# Fitting a nanobody to a small helical repressor

The target, a putative bacterial transcriptional repressor, poses a problem of mixed chemistry. Its helices and loops place aliphatic and aromatic side chains beside carboxylates, amides and lysines. Covering the nonpolar groups also takes water away from their polar neighbours, so a binder has to supply both a matching shape and new hydrogen-bond partners.

Target sequence: MKYRNIRSIREDNDITQQQMAKLLNVSQNTYSQYETGKIEWTATALIKIADYFDVSVDYLLDRKKNKN

Starting nanobody: EVQLVESGGGVVQPGGSLRLSCAASGFSLFGLNAYWYRQAAGIERELIASIGYLGRTKYVDSVKGRFTISRDNSENTMYLQMNSLRAEDTGLYYCAKPNLDNIVPRGPLTDDSLVWGQGTLVTVSS

In silico complex, binder last:
């Protein structure tokens, strides 16, 4: 499963997949597999991303609408 | 080159107001968390306000209701509106953003995990 908000939050901040891999303590190849949906995200990875960007896990999983 | 430049500091009487600016260059303030810190003489820098990726603001209790953080993406500038200033608000005010060359996972923010401006001095005295 691909999640639009995870890719968008990385790209909007000009963050490379390698930098995200460092955040998650995984290889860049493993990070790419998460983002392309070849492997499923772990809860630990989602929590680290959510904490770094101060967003909810629901937002990362495209389950929470944008604020308006 | 990534830079943060604070301005708007000065001398003000108790009860007065100041608006600090943090101009960003070399990156967009859109989408990043951004922070205001202050440092009184002889003590550690204190986080006082933050604005998150989705615009959520947070404040420490000592400034809540008196200070307002905001961000203007068209000017690539973050602001701190300071009202009802007190003598204890005197200090050097810094803006900061995440350091993408030292990404840390969940944990306390440290000087190495942030990019800092040079600071702007606020003096509240009668």
């Amino acid at each position: 499963m691909k999640y639009r908000n995870i890719r968008s939050i990385r790209e909007d901040n000009d963050i490379t997949q390698q930098q995200m891999a460092k955040l998650l303590n995984v290889s860049q190849n493993t990070y790419s597999q998460y983002e392309t949906g070849k492997i499923e995200w772990t809860a630990t990875a989602l929590i680290k991303i959510a904490d770094y960007f101060d967003v909810s896990v629901d937002y990362l999983l495209d389950r929470k609408k944008n604020k308006n | 080159e990534v830079q943060l430049v604070e301005s708007g500091g000065g001398v003000v009487q108790p009860g007065g107001s100041l608006r600090l600016s943090c101009a960003a260059s070399g990156f967009s303030l859109f989408g990043l968390n951004a922070y205001w810190y202050r440092q009184a003489a002889g003590i550690e820098r204190e986080l006082i306000a933050s604005i998150g990726y989705l615009g959520r603001t947070k404040y420490v209790d000592s400034v809540k209701g008196r200070f307002t953080i905001s961000r203007d993406n068209s000017e690539n500038t973050m602001y701190l509106q300071m009202n009802s200033l007190r003598a204890e608000d005197t200090g050097l005010y810094y803006c900061a953003k995440p350091n993408l060359d030292n990404i840390v996972p969940r944990g306390p923010l440290t000087d190495d995990s942030l990019v800092w401006g040079q600071g702007t001095l606020v003096t509240v005295s009668s």

All structures and outcomes here come from computational prediction, and none has been tested in the laboratory. Numbering is sequential along each chain and follows no antibody scheme. Residues belong to the nanobody unless marked as the target's, and CDR1, CDR2 and CDR3 are its variable loops. Each design is made from the running best and compared with it.

## 1. p.Leu100Tyr

Leu100 in CDR3 becomes a tyrosine. The leucine's partners are unknown, because the starting nanobody cannot be placed reliably on the target. Predicted affinity falls. The new placement is also uncertain, so no contact explains the loss.

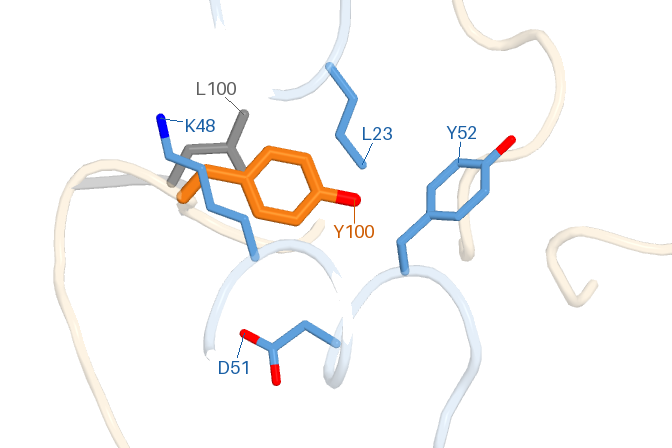
Replacement p.Leu100Tyr near target Leu23, Lys48, Asp51 and Tyr52 (blue), with the old side chain gray, the new one orange and the old binder laid onto the new pose. Throughout, dashed lines are the polar contacts of just the one model drawn; the text counts only contacts that most of the models share.

## 2. p.Leu32Asp

Leu32 in CDR1, also without known partners, gives way to a negatively charged aspartate. The design is predicted to bind worse. Burying a carboxylate is generally costly, but without a dependable pose that explanation remains a guess.

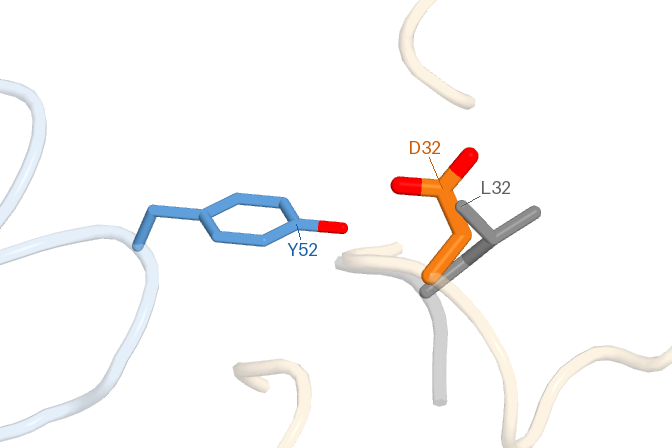
Replacement p.Leu32Asp near target Tyr52, with the old binder overlaid on the new pose.

## 3. p.Lys58Thr/p.Ile103Thr

Threonines replace Lys58 in CDR2 and Ile103 in CDR3, neither of which has assignable contacts yet. Predicted affinity falls. The pair removes a positive charge and some nonpolar surface, but the complex is too uncertain to show whether either matters.

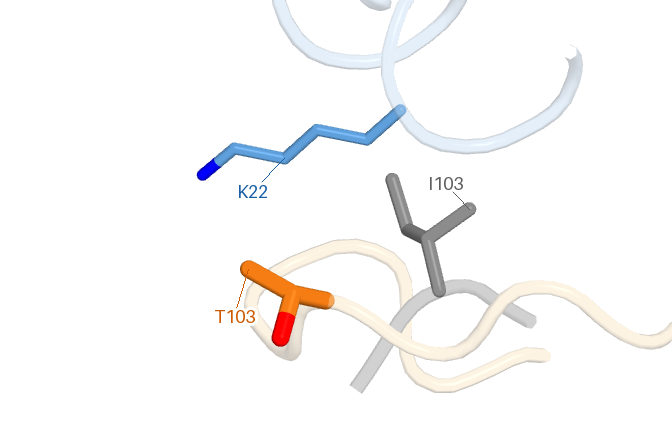
Replacement p.Ile103Thr near target Lys22, with the old binder overlaid on the new pose.

## 4. p.Tyr53Arg

Tyr53 in CDR2, its surroundings still undefined, exchanges an aromatic ring for a flexible cation. This nanobody is predicted to bind worse. No trustworthy pose emerges to explain why, and the start remains the running best.

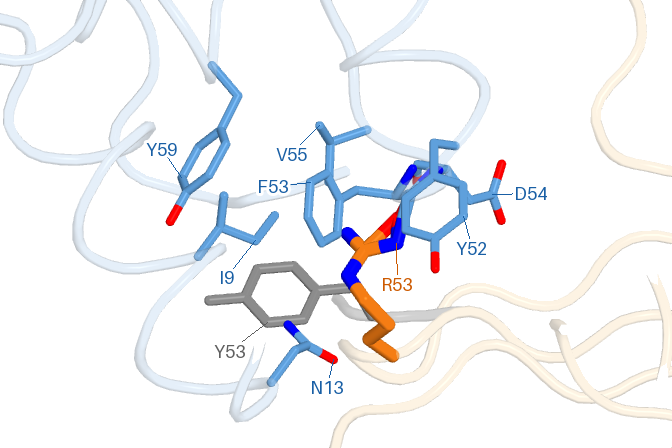
Replacement p.Tyr53Arg with target Ile9, Asn13, Val55 and Tyr59.

## 5. p.Gly31His/p.Leu100Tyr

A histidine replaces Gly31 in CDR1 while a tyrosine replaces Leu100 in CDR3. Neither old residue has established contacts. Predicted affinity rises, and both replacements enter the running best.

The interface can now be read. His31 rests against target Asp12. Tyr100 hydrogen-bonds to target Asn13 and lies against target Asn13, Ile15 and Tyr52, while its backbone bonds to target Gln19. A ring with a polar tip plausibly suits this mixed patch. Yet the same tyrosine was unfavorable alone in design 1, so any benefit from it appears to depend on His31, which is not tested by itself.

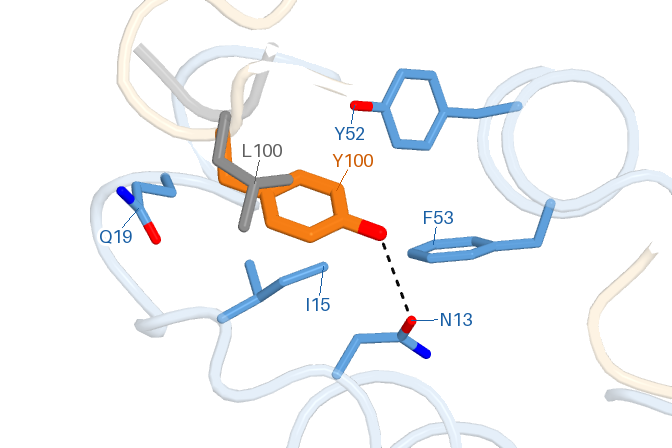
Replacement p.Leu100Tyr among target Asn13, Ile15, Gln19 and Tyr52.

## 6. p.Gly52Asn

Gly52 in CDR2, which has no consistent contact with the target, acquires an amide side chain. The design is predicted to bind better and becomes the running best.

Asn52 sits against target Asp54 and hydrogen-bonds to its backbone. Elsewhere, Asn33 loses a bond to the backbone of target Tyr52, and Tyr53 loses contact with target Val55. The new attachment to the target loop probably outweighs these losses.

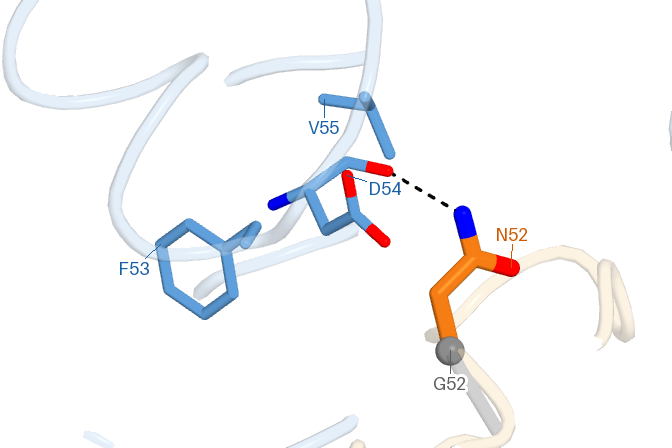
Replacement p.Gly52Asn beside target Phe53, Asp54 and Val55.

## 7. p.Arg56His

Histidine replaces Arg56, a CDR2 residue that only grazes target Asp54 and Lys67. Predicted affinity is about the same, and the running best stands. His56 finds no lasting partner, which suggests that the arginine's light contacts contribute little.

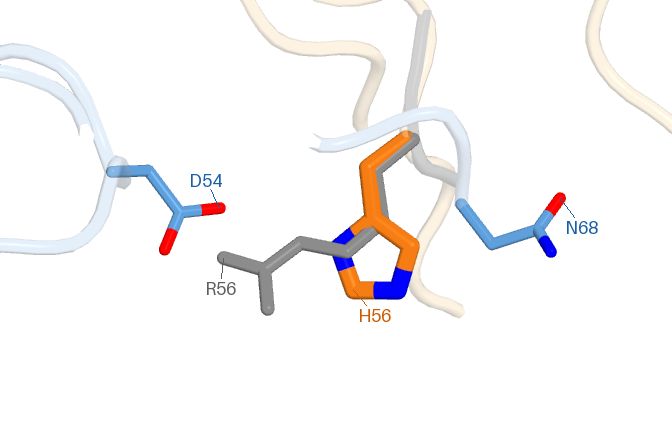
Replacement p.Arg56His near target Asp54 and Asn68.

## 8. p.Leu109Phe

Leu109 in CDR3, which does not regularly meet the target, becomes phenylalanine. Predicted affinity holds level, and leucine is kept. The ring does not engage the target either, so its extra nonpolar surface presumably has nothing there to cover.

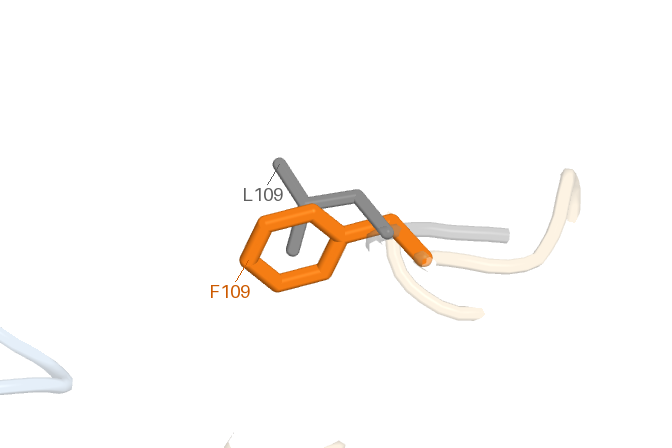
Replacement p.Leu109Phe, with no target residue close enough to draw.

## 9. p.Tyr100Glu/p.Arg106Glu

Two CDR3 residues become glutamate: Tyr100, whose side chain engages target Asn13, Ile15 and Tyr52, and Arg106, which forms a salt bridge with target Asp51. The design is predicted to bind worse and is set aside.

Glu100 keeps only the backbone bond to target Gln19, and Glu106 has no stable partner. His31 also loses target Asp12, and Asp101 its hydrogen bond to target Gln19, although Ile103 gains contact with target Ile15. Losing the ring is a plausible cause, but the two replacements cannot be separated.

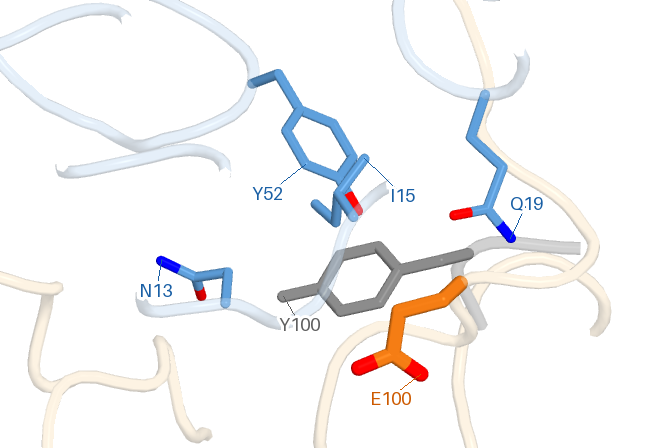
Replacement p.Tyr100Glu among target Asn13, Ile15, Gln19 and Tyr52.

## 10. p.Val104Gly

Val104 in CDR3, lightly touching target Tyr52, loses its side chain. There is little change in predicted affinity, so valine stays. Gly104 brushes target Leu23 and Tyr52. Lys58 now leans on target Asp54 in place of Asn52, and Pro108 meets target Tyr52. These small rearrangements may cancel out.

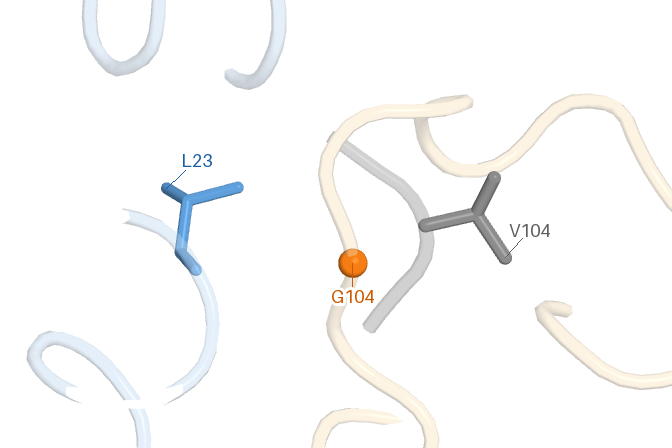
Replacement p.Val104Gly near target Leu23.

## 11. p.Asn33Val/p.Arg56Asn

Valine replaces Asn33 in CDR1, which lies against target Phe53 and hydrogen-bonds to its backbone. Asparagine replaces Arg56, at the edge of target Asp54 and Lys67. Predicted affinity falls, and neither is kept.

Val33 only skims target Asn13 and Phe53, while Asn56 settles against target Lys67. Valine's side chain cannot hydrogen-bond, making position 33 the likelier source of the loss, though it is not isolated.

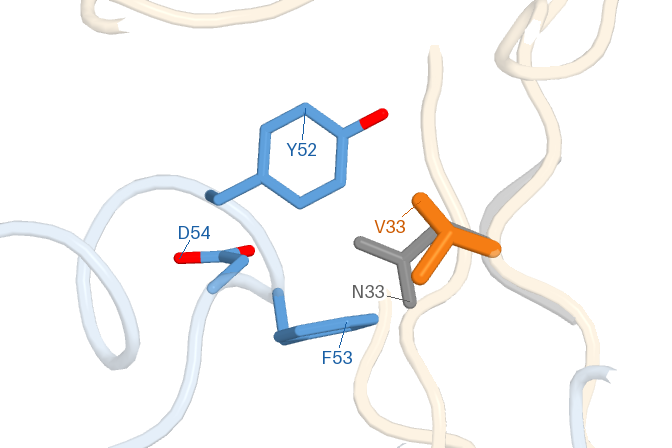
Replacement p.Asn33Val beside target Tyr52, Phe53 and Asp54.

## 12. p.Tyr53Trp/p.Asn99Leu

Tryptophan replaces Tyr53, which nestles against target Ile9, Asp12 and Tyr59 and hydrogen-bonds to that aspartate. Leucine replaces Asn99, a CDR3 residue without a regular target partner. Predicted affinity falls sharply, and the design is dropped.

The nanobody can no longer be placed reliably. Tryptophan is bulkier and lacks the hydroxyl, so it may fit poorly, but Leu99 could also disturb CDR3.

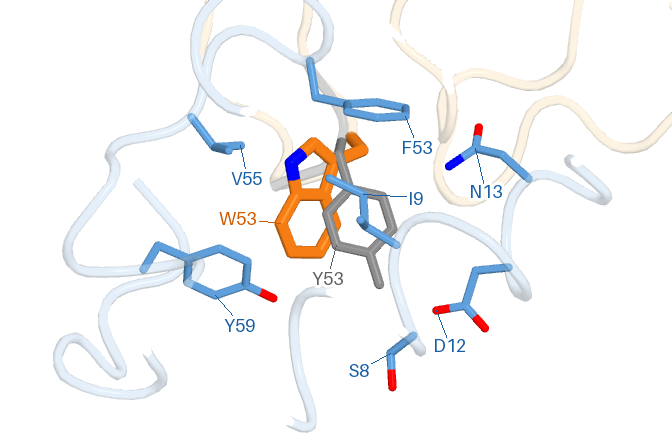
Replacement p.Tyr53Trp, laid onto the earlier pose, near target Ile9, Asp12 and Tyr59.

## 13. p.Arg56Leu/p.Arg106Tyr

Arg56, loosely beside target Asp54 and Lys67, becomes leucine, and Arg106, paired with target Asp51, becomes tyrosine. The design is predicted to bind about as well as the running best, which is retained.

Leu56 grazes target Asn68, and Tyr106 makes no persistent contact. The salt bridge seems dispensable, perhaps because water solvates the separated charges about as well as they stabilize each other.

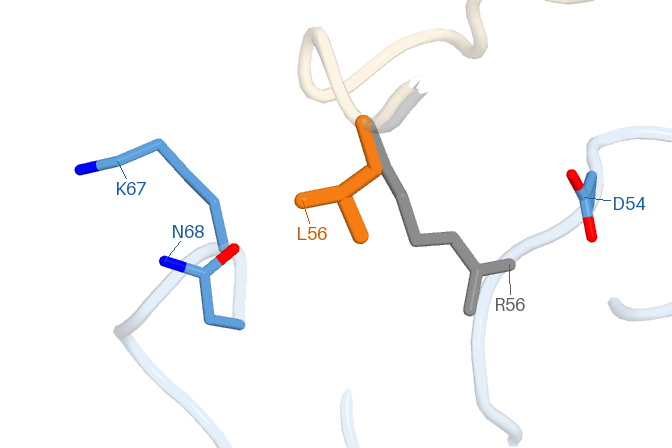
Replacement p.Arg56Leu near target Asp54, Lys67 and Asn68.

## 14. p.Tyr53Gly/p.Arg106Lys

Glycine takes the place of Tyr53 beside target Ile9, Asp12 and Tyr59, and lysine that of Arg106 opposite target Asp51. This design is predicted to bind far worse and is not kept.

Its pose is unresolved. Since design 13 tolerates the loss of Arg106, removal of the tyrosine's ring and hydroxyl is the more probable cause.

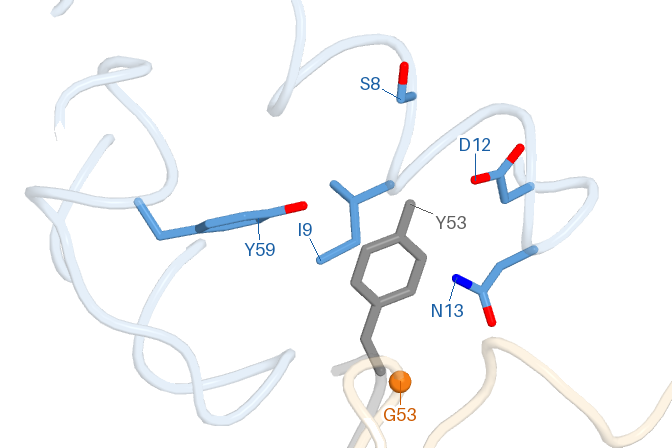
Replacement p.Tyr53Gly, laid onto the earlier pose, near target Ile9, Asp12 and Tyr59.

## 15. p.Asn52Trp/p.Tyr53Asn

In CDR2, Asn52, bonded to the backbone of target Asp54, becomes tryptophan. Its neighbour Tyr53, seated on target Ile9, Asp12 and Tyr59, becomes asparagine. Predicted affinity falls steeply, leaving the running best unchanged.

No new contacts can be assigned with confidence. The pair probably disrupts two adjacent attachments at once, though their shares in the loss are unknown.

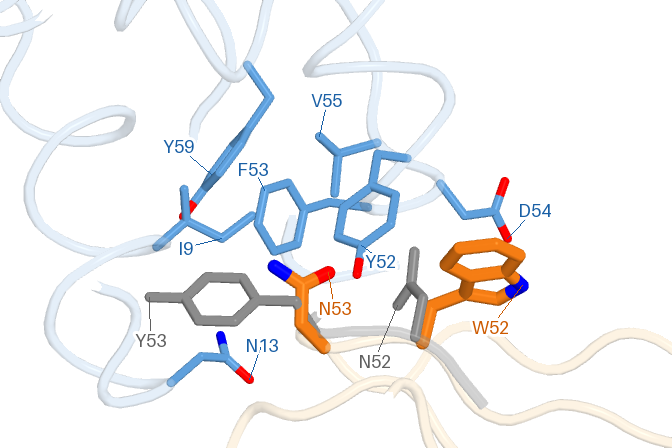
Replacements p.Asn52Trp/p.Tyr53Asn, laid onto the earlier pose, near target Ile9, Asp54 and Tyr59.

## 16. p.Arg56Tyr/p.Arg106Lys

Tyrosine replaces Arg56 at the fringe of target Asp54 and Lys67, and lysine replaces Arg106, the partner of target Asp51. Predicted affinity hardly moves, and neither replacement is adopted.

Tyr56 brushes target Asn66, Lys67 and Asn68, while Lys106 keeps the charge but not the salt bridge. Tolerance of this lysine strengthens the case against Gly53 in design 14.

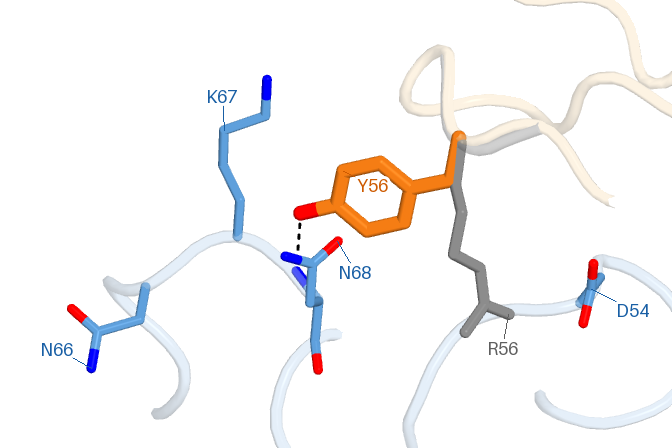
Replacement p.Arg56Tyr near target Asp54, Asn66, Lys67 and Asn68.

## 17. p.Asn52Asp/p.Arg56Thr

Asn52, hydrogen-bonded to the backbone of target Asp54, becomes aspartate. Arg56, in glancing contact with target Asp54 and Lys67, becomes threonine. The nanobody is predicted to bind much worse and is discarded.

Its placement is uncertain. Aspartate has nearly the shape of asparagine, but its carboxylate cannot donate a hydrogen bond and may repel target Asp54. Position 56 accepts several other residues, which points to position 52 without proving it responsible.

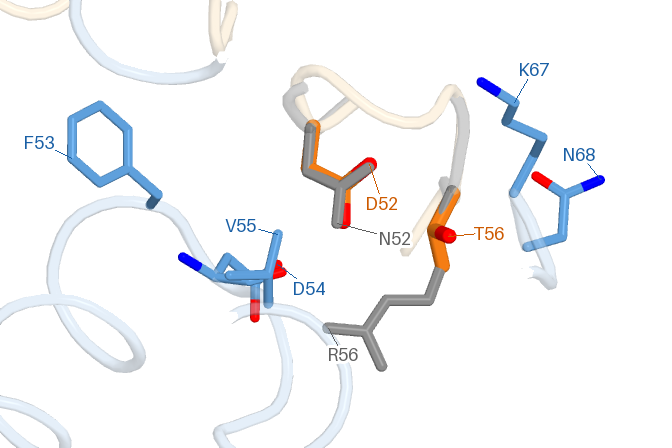
Replacements p.Asn52Asp/p.Arg56Thr, laid onto the earlier pose, near target Phe53, Asp54 and Lys67.

## 18. p.His31Arg/p.Tyr53His

Arginine replaces His31, which rests on target Asp12. Histidine replaces Tyr53, which contacts the same aspartate along with target Ile9 and Tyr59. Predicted affinity falls a long way, and the running best stands.

Arg31 stays against target Asp12 and adds a salt bridge to it, but His53 retains only target Ile9. The smaller ring apparently cannot span the patch, and the new charge pair does not rescue the design. Arginine's own effect remains unknown.

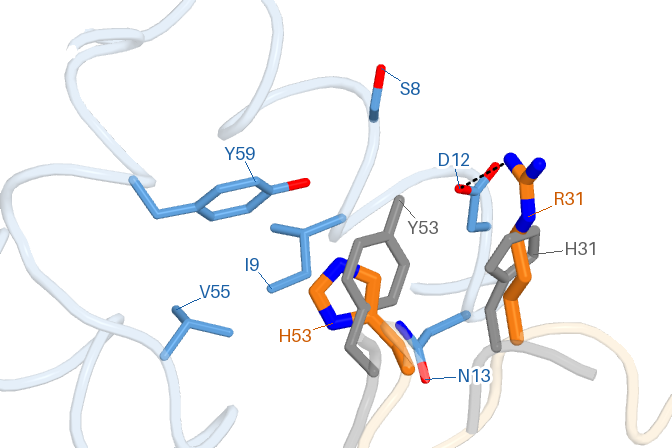
Replacements p.His31Arg/p.Tyr53His with target Ile9, Asp12 and Tyr59.

## 19. p.Leu32Thr/p.Arg106Asn

Leu32 in CDR1, just reaching target Asn13, becomes threonine, and Arg106 in CDR3, bridged to target Asp51, becomes asparagine. Predicted affinity rises, and both replacements are carried forward.

Thr32 still only grazes target Asn13, and Asn106 has no lasting target contact. The contacts do not explain the gain, and neither replacement can be credited alone.

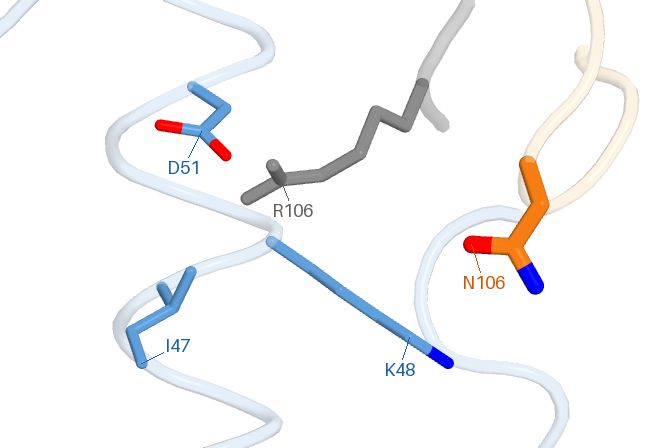
Replacement p.Arg106Asn near target Ile47, Lys48 and Asp51.

## What this target asks of a binder

Design 19 is the best overall, differing from the start by p.Gly31His/p.Leu32Thr/p.Gly52Asn/p.Leu100Tyr/p.Arg106Asn. It is predicted to bind far better than the start, with moderate confidence in the modelled interface.

Final sequence: EVQLVESGGGVVQPGGSLRLSCAASGFSLFHTNAYWYRQAAGIERELIASINYLGRTKYVDSVKGRFTISRDNSENTMYLQMNSLRAEDTGLYYCAKPNYDNIVPNGPLTDDSLVWGQGTLVTVSS

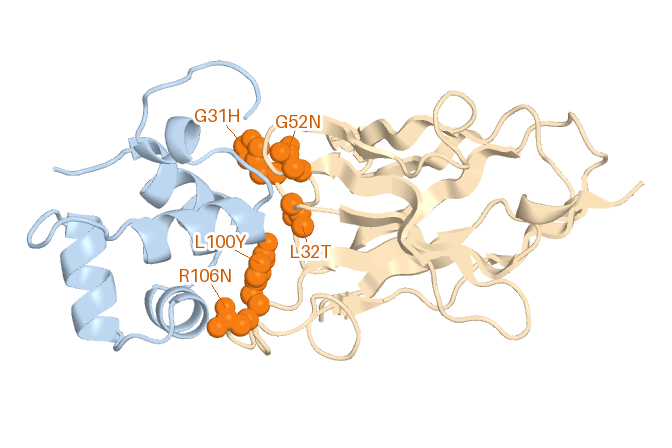
The whole final complex, with the target pale blue, the binder pale orange and side chains that differ from the start as orange spheres.

The predictions favor two tyrosines that each combine nonpolar contact with a hydrogen bond. Tyr53 covers target Ile9, Asp12 and Tyr59. Tyr100 covers target Asn13, Ile15 and Tyr52, and is favored when accompanied by His31 against target Asp12. Small neutral amides at positions 33 and 52 suit the backbone of target Phe53 and Asp54.

Around this core, nonpolar Leu54 meets target Val55, Tyr59 and Lys67, and Ile103 meets target Gln19 and Leu23. Lys58 forms a salt bridge with target Asp54, and Asp101 hydrogen-bonds to target Gln19. None of these four is tested alone. Positions 56, 104 and 109 appear tolerant, and position 106 does not need its salt bridge.

The predictions argue against replacing Tyr53, since every design that does so fares worse. They also disfavor an acidic or bulky residue at position 52, valine at 33, glutamate at 100 and, in the starting nanobody, aspartate at 32. Most of these warnings come from paired replacements, so the role of each single residue remains an inference.